The target was ribosome-binding factor A from an unclassified member of the Elusimicrobiota.

Target sequence: MYSRNDRLKELYKELITRLLREVKDPGLTGFLTVTDLSLSVDRKTATVYYSILGSEAEREAAGKALLRAAPYLRVLLKKKVAVKVVPNIVFEYDETPRKASRIDELLNKLEQEKGA

Starting nanobody, numbered sequentially along the chain: QVQLQESGGGLVQAGGSLRLSCAASGRTSGIYFMGWYRQAPGKERELVATIDSGGDPNYADSVRGRFTIARDNAKNTVYLQMNSLNPEDTAVYYCNADKIDFRLLTPDEYWGQGTQVTVSS

Structure prediction before any mutation:
Amino acid sequence: MYSRNDRLKELYKELITRLLREVKDPGLTGFLTVTDLSLSVDRKTATVYYSILGSEAEREAAGKALLRAAPYLRVLLKKKVAVKVVPNIVFEYDETPRKASRIDELLNKLEQEKGA
Amino acid sequence: QVQLQESGGGLVQAGGSLRLSCAASGRTSGIYFMGWYRQAPGKERELVATIDSGGDPNYADSVRGRFTIARDNAKNTVYLQMNSLNPEDTAVYYCNADKIDFRLLTPDEYWGQGTQVTVSS
Repeated sequence: MYSRNDRLKELYKELITRLLREVKDPGLTGFLTVTDLSLSVDRKTATVYYSILGSEAEREAAGKALLRAAPYLRVLLKKKVAVKVVPNIVFEYDETPRKASRIDELLNKLEQEKGA
Repeated sequence: QVQLQESGGGLVQAGGSLRLSCAASGRTSGIYFMGWYRQAPGKERELVATIDSGGDPNYADSVRGRFTIARDNAKNTVYLQMNSLNPEDTAVYYCNADKIDFRLLTPDEYWGQGTQVTVSS
């Protein structure tokens, strides 16, 4: 069985992901992906990690849109959960998908050089 | 521009049941959440149950399994079936409706005047 904090983390990730699909801010596109969520020890802050498949301009626009949406998403979250403290929502960009692809390419180059 | 009218409150013996109703009128398009909150004397208003437009409910832990929220979208009405009532459930119960505009990110919330529920031992 998961710890209480692990259960809340998974619940918040699921709920925020679904709620983000409802947000119609023009800076948000269908290319935004929630990659992870961390919950602070005191449960007052939920950090939502996300990635954008698109240009740097699209990434910047999404960051601004998420900043606008964060307090609103907290209001919606309050209606969906039965906890005493609902966390503030903070968004952080997740470079992991781009870094993982870069590492895979470097490893592939190294394997090809060995085989050559 | 949305008016909420509660009914069904009253006095009931512990272990009994009550059914609350709340009808929304006026400019009701866009109501996404409907629900019930309660406030006992000397306490802050607390969430009892909410239900979204798709029928997905949420309950406070203190009422889960005893209370059931239901919604009739055609009538713009929300119901709260309260079973196995105990004196700790004594409070003024307030109907709530939230209009949600996901484009403007500005929720409009509406409240009823409240209905008294008193549970005697």

All structures and binding effects described here came from computational prediction, not from laboratory measurement.

## Round 1: four positions across the CDRs

The first variant was p.Phe33Tyr/p.Asp52Ala/p.Arg103Phe/p.Leu105Tyr. The binder's Phe33 (CDR1) lay against target Leu76, Lys79 and Lys80, and its Asp52 (CDR2) formed a salt bridge with Lys80. In CDR3, Arg103 touched target Lys24, and Leu105 touched Ala69 and Tyr72.

Our model suggested that the combination severely hindered recognition of the target. No reliable pose emerged, and no single substitution could be blamed. The starting design remained the running best.

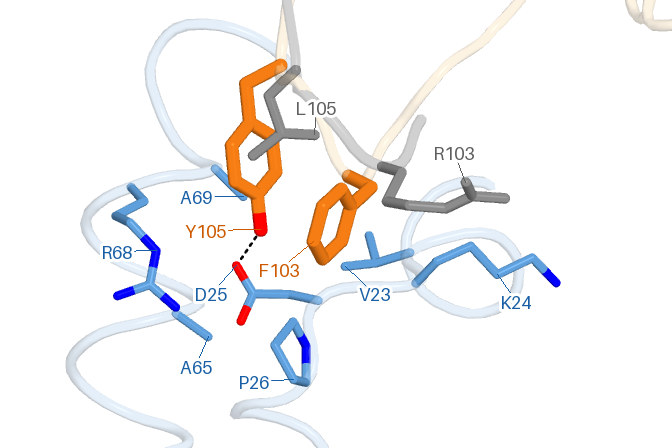
Binder p.Leu105Tyr and p.Arg103Phe near target Lys24, Arg68 and Ala69, with old side chains in gray, new ones in orange and target residues in blue. The close-ups each come from a single predicted structure, whose polar contacts are dashed; some don't hold up in repeat predictions, and the text doesn't count them.

## Round 2: position 103

In CDR3, p.Arg103Glu reversed the charge of the residue resting on target Lys24.

The predicted effect on binding was an impairment, and the variant could not be placed with confidence. Glutamate might have been expected to suit a neighboring lysine, so the known contacts did not explain this result.

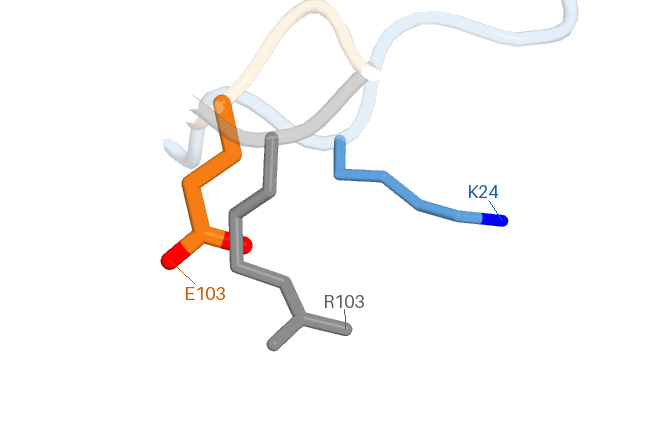
Binder p.Arg103Glu beside target Lys24.

## Round 3: position 50

The CDR2 substitution p.Thr50Asp replaced a threonine that hydrogen-bonded to the backbone of target Lys79.

Predicted binding showed a loss relative to the running best, with no dependable pose. A threonine hydroxyl can donate a hydrogen bond to a backbone carbonyl, whereas a charged aspartate cannot, which may have been the difficulty.

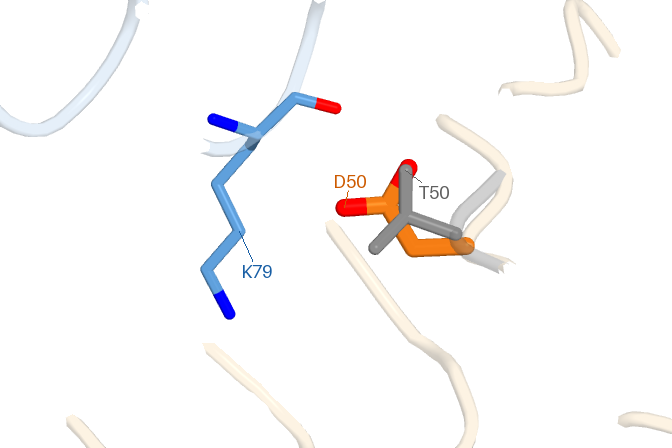
Binder p.Thr50Asp near target Lys79, with the variant overlaid on the earlier design's pose.

## Round 4: position 98

Asp98 in CDR3 formed a salt bridge with target Lys79, and p.Asp98Phe put an aromatic ring in its place.

Our model suggested that this hindered recognition. The binding arrangement became uncertain, plausibly because phenylalanine offered no negative charge to balance the lysine.

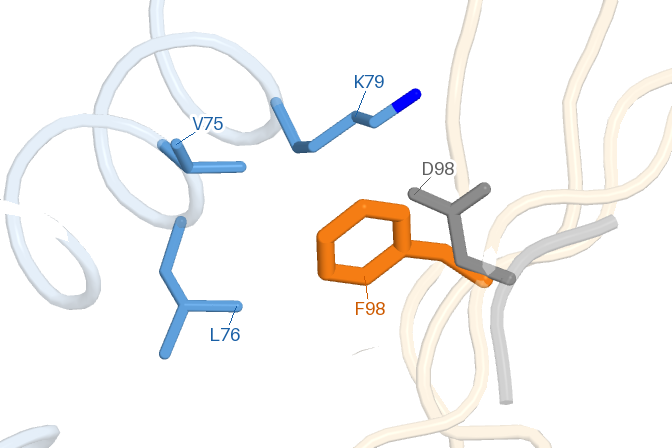
Binder p.Asp98Phe with target Val75, Leu76 and Lys79.

## Round 5: position 105

The substitution p.Leu105Ala shortened the CDR3 side chain that lay against target Ala69 and Tyr72.

For predicted binding it was a probable wash, and it was not kept. Ala105 only grazed Tyr72. The binder's Asp101 gained a backbone hydrogen bond to Tyr72 and its Pro107 reached Val75, while its Phe102 lost the contact with Glu22 and the backbone bond to Lys24. The loop seemed able to trade one set of contacts for another.

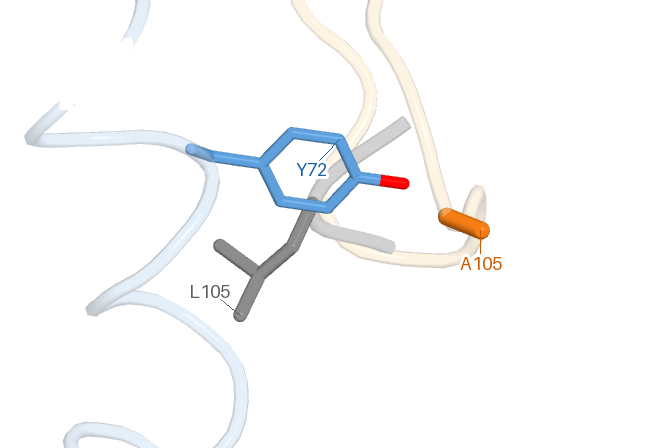
Binder p.Leu105Ala beside target Tyr72, with the old binder overlaid on the new pose.

## Round 6: position 105 again

Next, p.Leu105Asp placed an acid where the leucine had met target Ala69 and Tyr72.

The computed result was a loss in binding against the running best, and no trustworthy pose was found. Since alanine had been tolerated, the likely problem was less the smaller size than the cost of burying a charge against a mostly nonpolar patch.

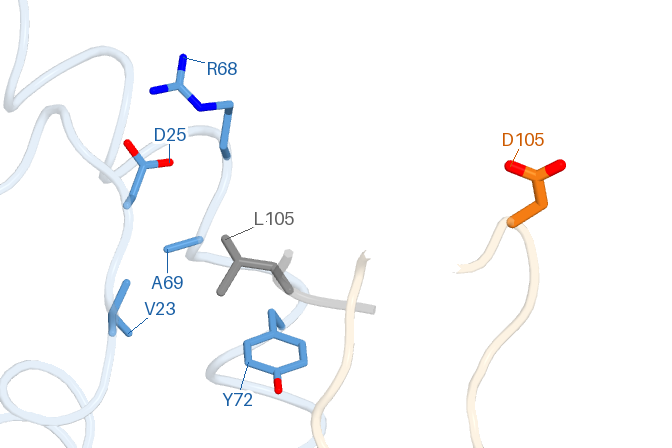
Binder p.Leu105Asp near target Asp25, Ala69 and Tyr72, with the variant overlaid on the earlier design's pose.

## Round 7: position 33

In CDR1, p.Phe33Ser removed the ring that rested against target Leu76, Lys79 and Lys80.

Our model suggested that recognition was greatly hindered, and it could not settle on a pose. Lysines have long hydrocarbon stems, so together with the leucine they offered a greasy surface that a small polar serine probably could not cover.

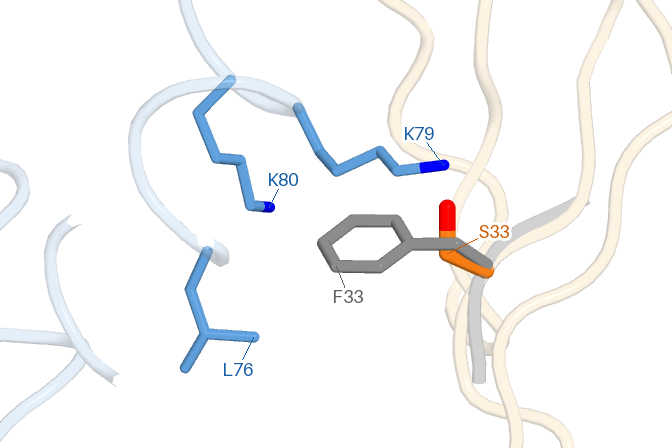
Binder p.Phe33Ser among target Leu76, Lys79 and Lys80, with the variant overlaid on the earlier design's pose.

## Round 8: position 33 again

With p.Phe33Trp, the ring facing target Leu76, Lys79 and Lys80 was enlarged.

The predicted effect on binding was a large impairment, again without a reliable pose. As both a smaller and a larger residue had fared badly, this site appeared to fit phenylalanine closely.

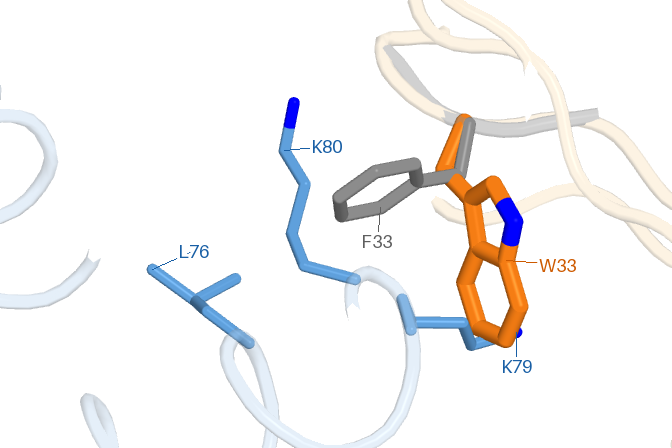
Binder p.Phe33Trp among target Leu76, Lys79 and Lys80, with the variant overlaid on the earlier design's pose.

## Round 9: position 98 again

The substitution p.Asp98Tyr exchanged the CDR3 salt-bridge partner of target Lys79 for a ring bearing a hydroxyl.

Predicted binding fell far below that of the running best, and the pose was uncertain. Both aromatic replacements removed the charge and added bulk, so either change could have been responsible.

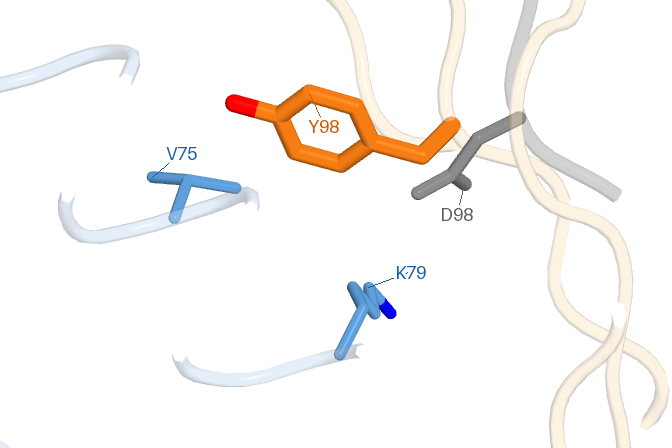
Binder p.Asp98Tyr near target Val75 and Lys79.

## Round 10: position 107

Pro107 in CDR3 lay against target Tyr72, and p.Pro107Arg replaced it with a long, flexible, basic residue.

Our model suggested that this enhanced recognition, and the variant became the running best. Arg107 leaned on target Val75, and the binder's Leu105 gained contact with Arg68. The new charge sat close to target Lys79, normally an unfavorable pairing, so the benefit may have come from better packing or a freer backbone.

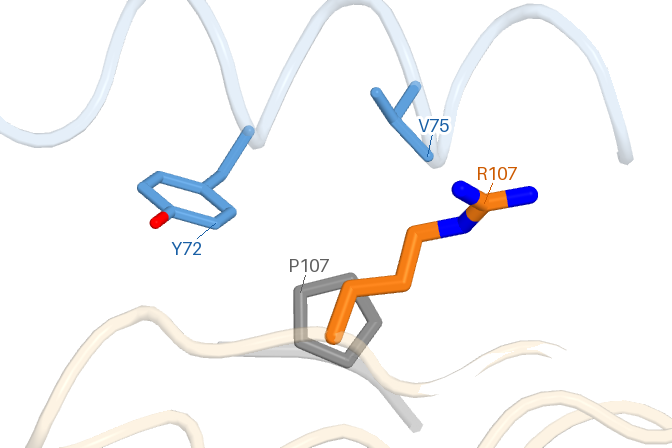
Binder p.Pro107Arg with target Tyr72 and Val75.

## Round 11: position 103 again

On this new background, p.Arg103Gly deleted the CDR3 side chain that touched target Lys24.

The prediction for binding was a wash, and arginine was retained. Gly103 made only faint contact with target Lys24 and Asp25, and the binder's Asp101 gained a backbone hydrogen bond to Tyr72. Arginine thus seemed dispensable, hinting that round 2 had reflected the arrival of glutamate, perhaps too near the target's Asp25.

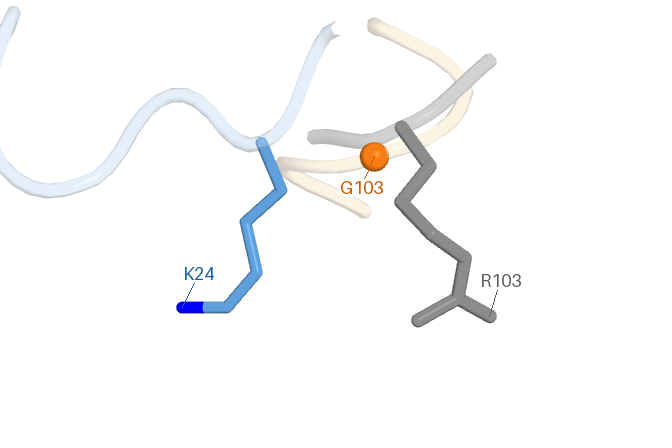
Binder p.Arg103Gly beside target Lys24.

## Round 12: position 100

The CDR3 substitution p.Ile100Val trimmed one carbon from a side chain in contact with target Leu76.

The computed result was a gain in binding, making this the running best. Val100 still touched Leu76. The binder's Asp101 gained the backbone hydrogen bond to Tyr72, while its Asp56 lost a salt bridge with Lys80. That hydrogen bond had also appeared in neutral rounds, so the contacts did not clearly explain the gain.

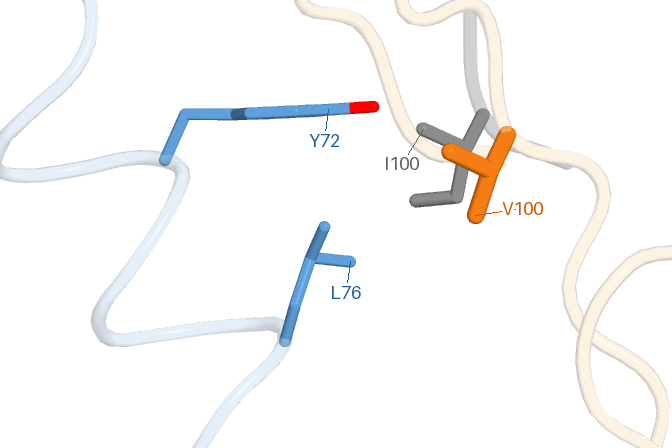
Binder p.Ile100Val with target Tyr72 and Leu76.

## Round 13: position 102

The variant p.Phe102Asp altered a CDR3 residue that touched target Glu22, Val23, Tyr72 and Leu76 and shared a backbone hydrogen bond with Lys24.

Our model suggested that recognition was badly hindered, and it gave no dependable pose. A short acid probably covered little of this surface while bringing a negative charge close to Glu22.

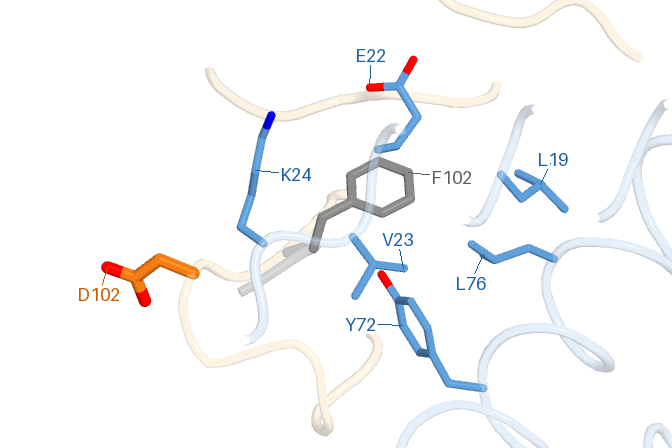
Binder p.Phe102Asp among target Glu22, Val23, Lys24, Tyr72 and Leu76, with the variant overlaid on the earlier design's pose.

## Round 14: position 104

The substitution p.Leu104Arg changed a CDR3 residue that had no lasting contact with the target.

Its predicted effect on binding was a wash, and the running best stood. Arg104 likewise stayed clear of the target, which probably explained why so large a chemical change mattered so little.

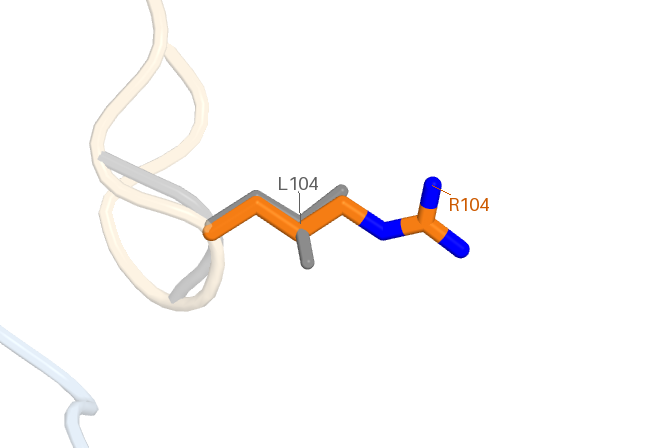
Binder p.Leu104Arg, with no target residue near enough to be drawn.

## Round 15: four positions in CDR3

This variant was p.Val100Leu/p.Leu105Phe/p.Thr106Glu/p.Arg107Pro. The binder's Val100 had touched target Leu76, and its Leu105 had touched Arg68, Ala69 and Tyr72. Thr106 had made a backbone hydrogen bond to Tyr72, and Arg107 had lain against Val75, near Lys79.

Predicted binding showed a heavy loss relative to the running best, with no reliable pose. Restoring proline undid the substitution of round 10, but its share could not be separated from that of the others.

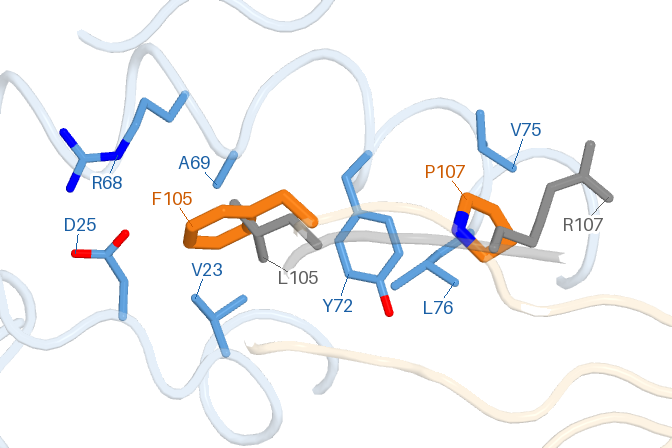
Binder p.Leu105Phe and p.Arg107Pro near target Ala69, Tyr72 and Val75.

## Round 16: CDR2 and CDR3

In p.Ser53Arg/p.Gly54Asp/p.Phe102Arg/p.Leu104Arg, only the binder's Phe102 had been in steady contact, meeting target Glu22, Val23, Tyr72 and Leu76 and bonding to the Lys24 backbone.

Our model suggested that the set enhanced recognition, and all four substitutions entered the running best. Arg53 and Arg102 each formed a salt bridge with target Glu22. Arg102 also hydrogen-bonded to the Arg21 backbone and kept the backbone bond to Lys24, despite lying near that like charge. Asp54 and Arg104 made no steady contact.

Elsewhere, the binder's Tyr32 reached Glu22, Val100 reached Tyr72 and Leu105 reached Val23, while hydrogen bonds from Tyr37 to Lys79 and from Asp101 to Tyr72 disappeared. Charge pairing at Glu22 was a plausible cause of the gain, although neither bridging arginine was tested alone.

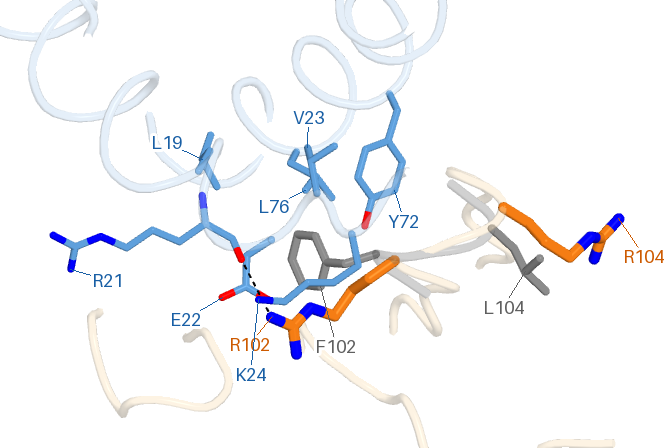
Binder p.Phe102Arg and p.Leu104Arg, with target Arg21, Glu22, Val23 and Lys24.

## Round 17: position 55 and CDR3

The next variant was p.Gly55Arg/p.Arg102Phe/p.Leu105Phe/p.Arg107Pro. The binder's Gly55 (CDR2) had no steady contact, and its Arg102 engaged target Arg21, Glu22 and Lys24. Leu105 touched Val23, Arg68, Ala69 and Tyr72, and Arg107 touched Val75.

The predicted effect on binding was a large impairment, and the set was dropped. Arg55 found no partner. Phe102 touched Glu22 and Val23 and kept the Lys24 backbone bond, but lacked the salt bridge and the bond to Arg21. Phe105 exchanged Arg68 for Leu73, and Pro107 returned to Tyr72. The binder's Asp98 gained a hydrogen bond to Tyr72, and its Val100 met Leu76. These additions apparently failed to offset the loss of the two arginines, though no substitution was isolated.

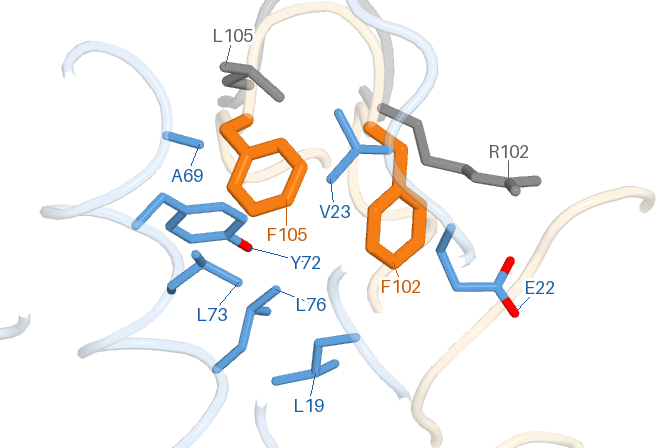
Binder p.Arg102Phe and p.Leu105Phe with target Glu22, Val23, Tyr72 and Leu73.

## Round 18: positions 32, 58, 96 and 102

The substitutions p.Tyr32Asn/p.Asn58Leu/p.Asn96Glu/p.Arg102Trp spanned all three CDRs. The binder's Tyr32 had touched target Glu22, and its Asn58 had hydrogen-bonded to the backbone of Lys79 and Val81. Asn96 had bonded to Lys79, and Arg102 had engaged Arg21, Glu22 and Lys24.

Computed binding was far below that of the running best, which was kept. The pose shifted: Asn32 lost steady contact, Leu58 met target Val75, and Trp102 moved to Val83 and Lys84. Glu96 formed a salt bridge with Lys79, but the binder lost the contacts of Phe33 with Leu76, Thr50 with Lys79 and Arg53 with Glu22. Removing several anchors together probably let the nanobody slide.

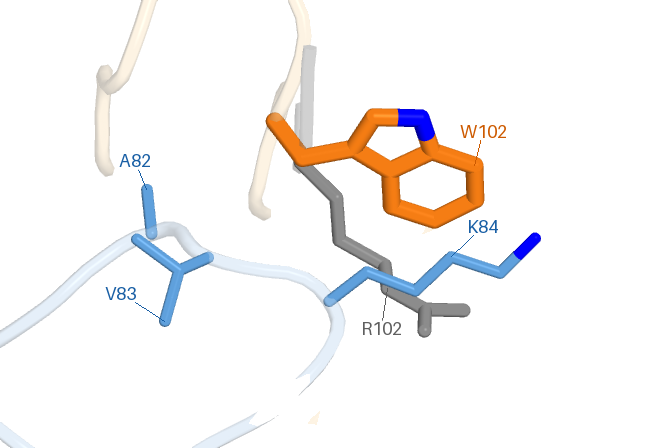
Binder p.Arg102Trp near target Ala82, Val83 and Lys84, with the old binder overlaid on the new pose.

## The final design

The overall best came from round 16 and carried p.Ser53Arg/p.Gly54Asp/p.Ile100Val/p.Phe102Arg/p.Leu104Arg/p.Pro107Arg. It was predicted to bind far better than the start, with a confidently modelled interface in which the binder's Asp56 now paired with target Arg18.

Final sequence: QVQLQESGGGLVQAGGSLRLSCAASGRTSGIYFMGWYRQAPGKERELVATIDRDGDPNYADSVRGRFTIARDNAKNTVYLQMNSLNPEDTAVYYCNADKVDRRRLTRDEYWGQGTQVTVSS

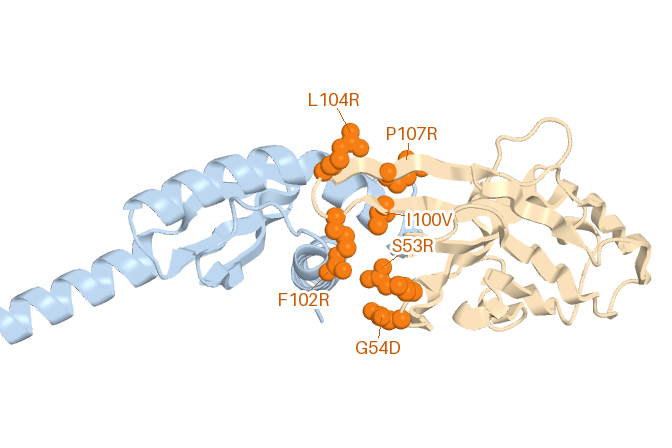
The whole final complex, with the target in pale blue, the binder in pale orange and side chains differing from the start as orange spheres.

## What the target wanted

Around target Leu76, Lys79 and Lys80, the predictions favored phenylalanine at binder position 33, threonine at 50 and aspartate at 98. Asp52, Asn58 and Asn96 completed this polar network, though none was tested alone. At target Glu22, the favored design offered arginines at binder positions 53 and 102. Along the helix bearing Tyr72 and Val75, the predictions preferred valine at binder position 100 and arginine at 107, and accepted leucine or alanine at 105. Position 103 tolerated glycine, and 104 took leucine or arginine.

The predictions argued against acids at binder positions 50, 102, 103 and 105, aromatic rings at 98, and either shrinking or enlarging Phe33. Phenylalanine or tyrosine at 105 and tryptophan at 102 appeared only in poorly faring combinations, so the case against them was less certain.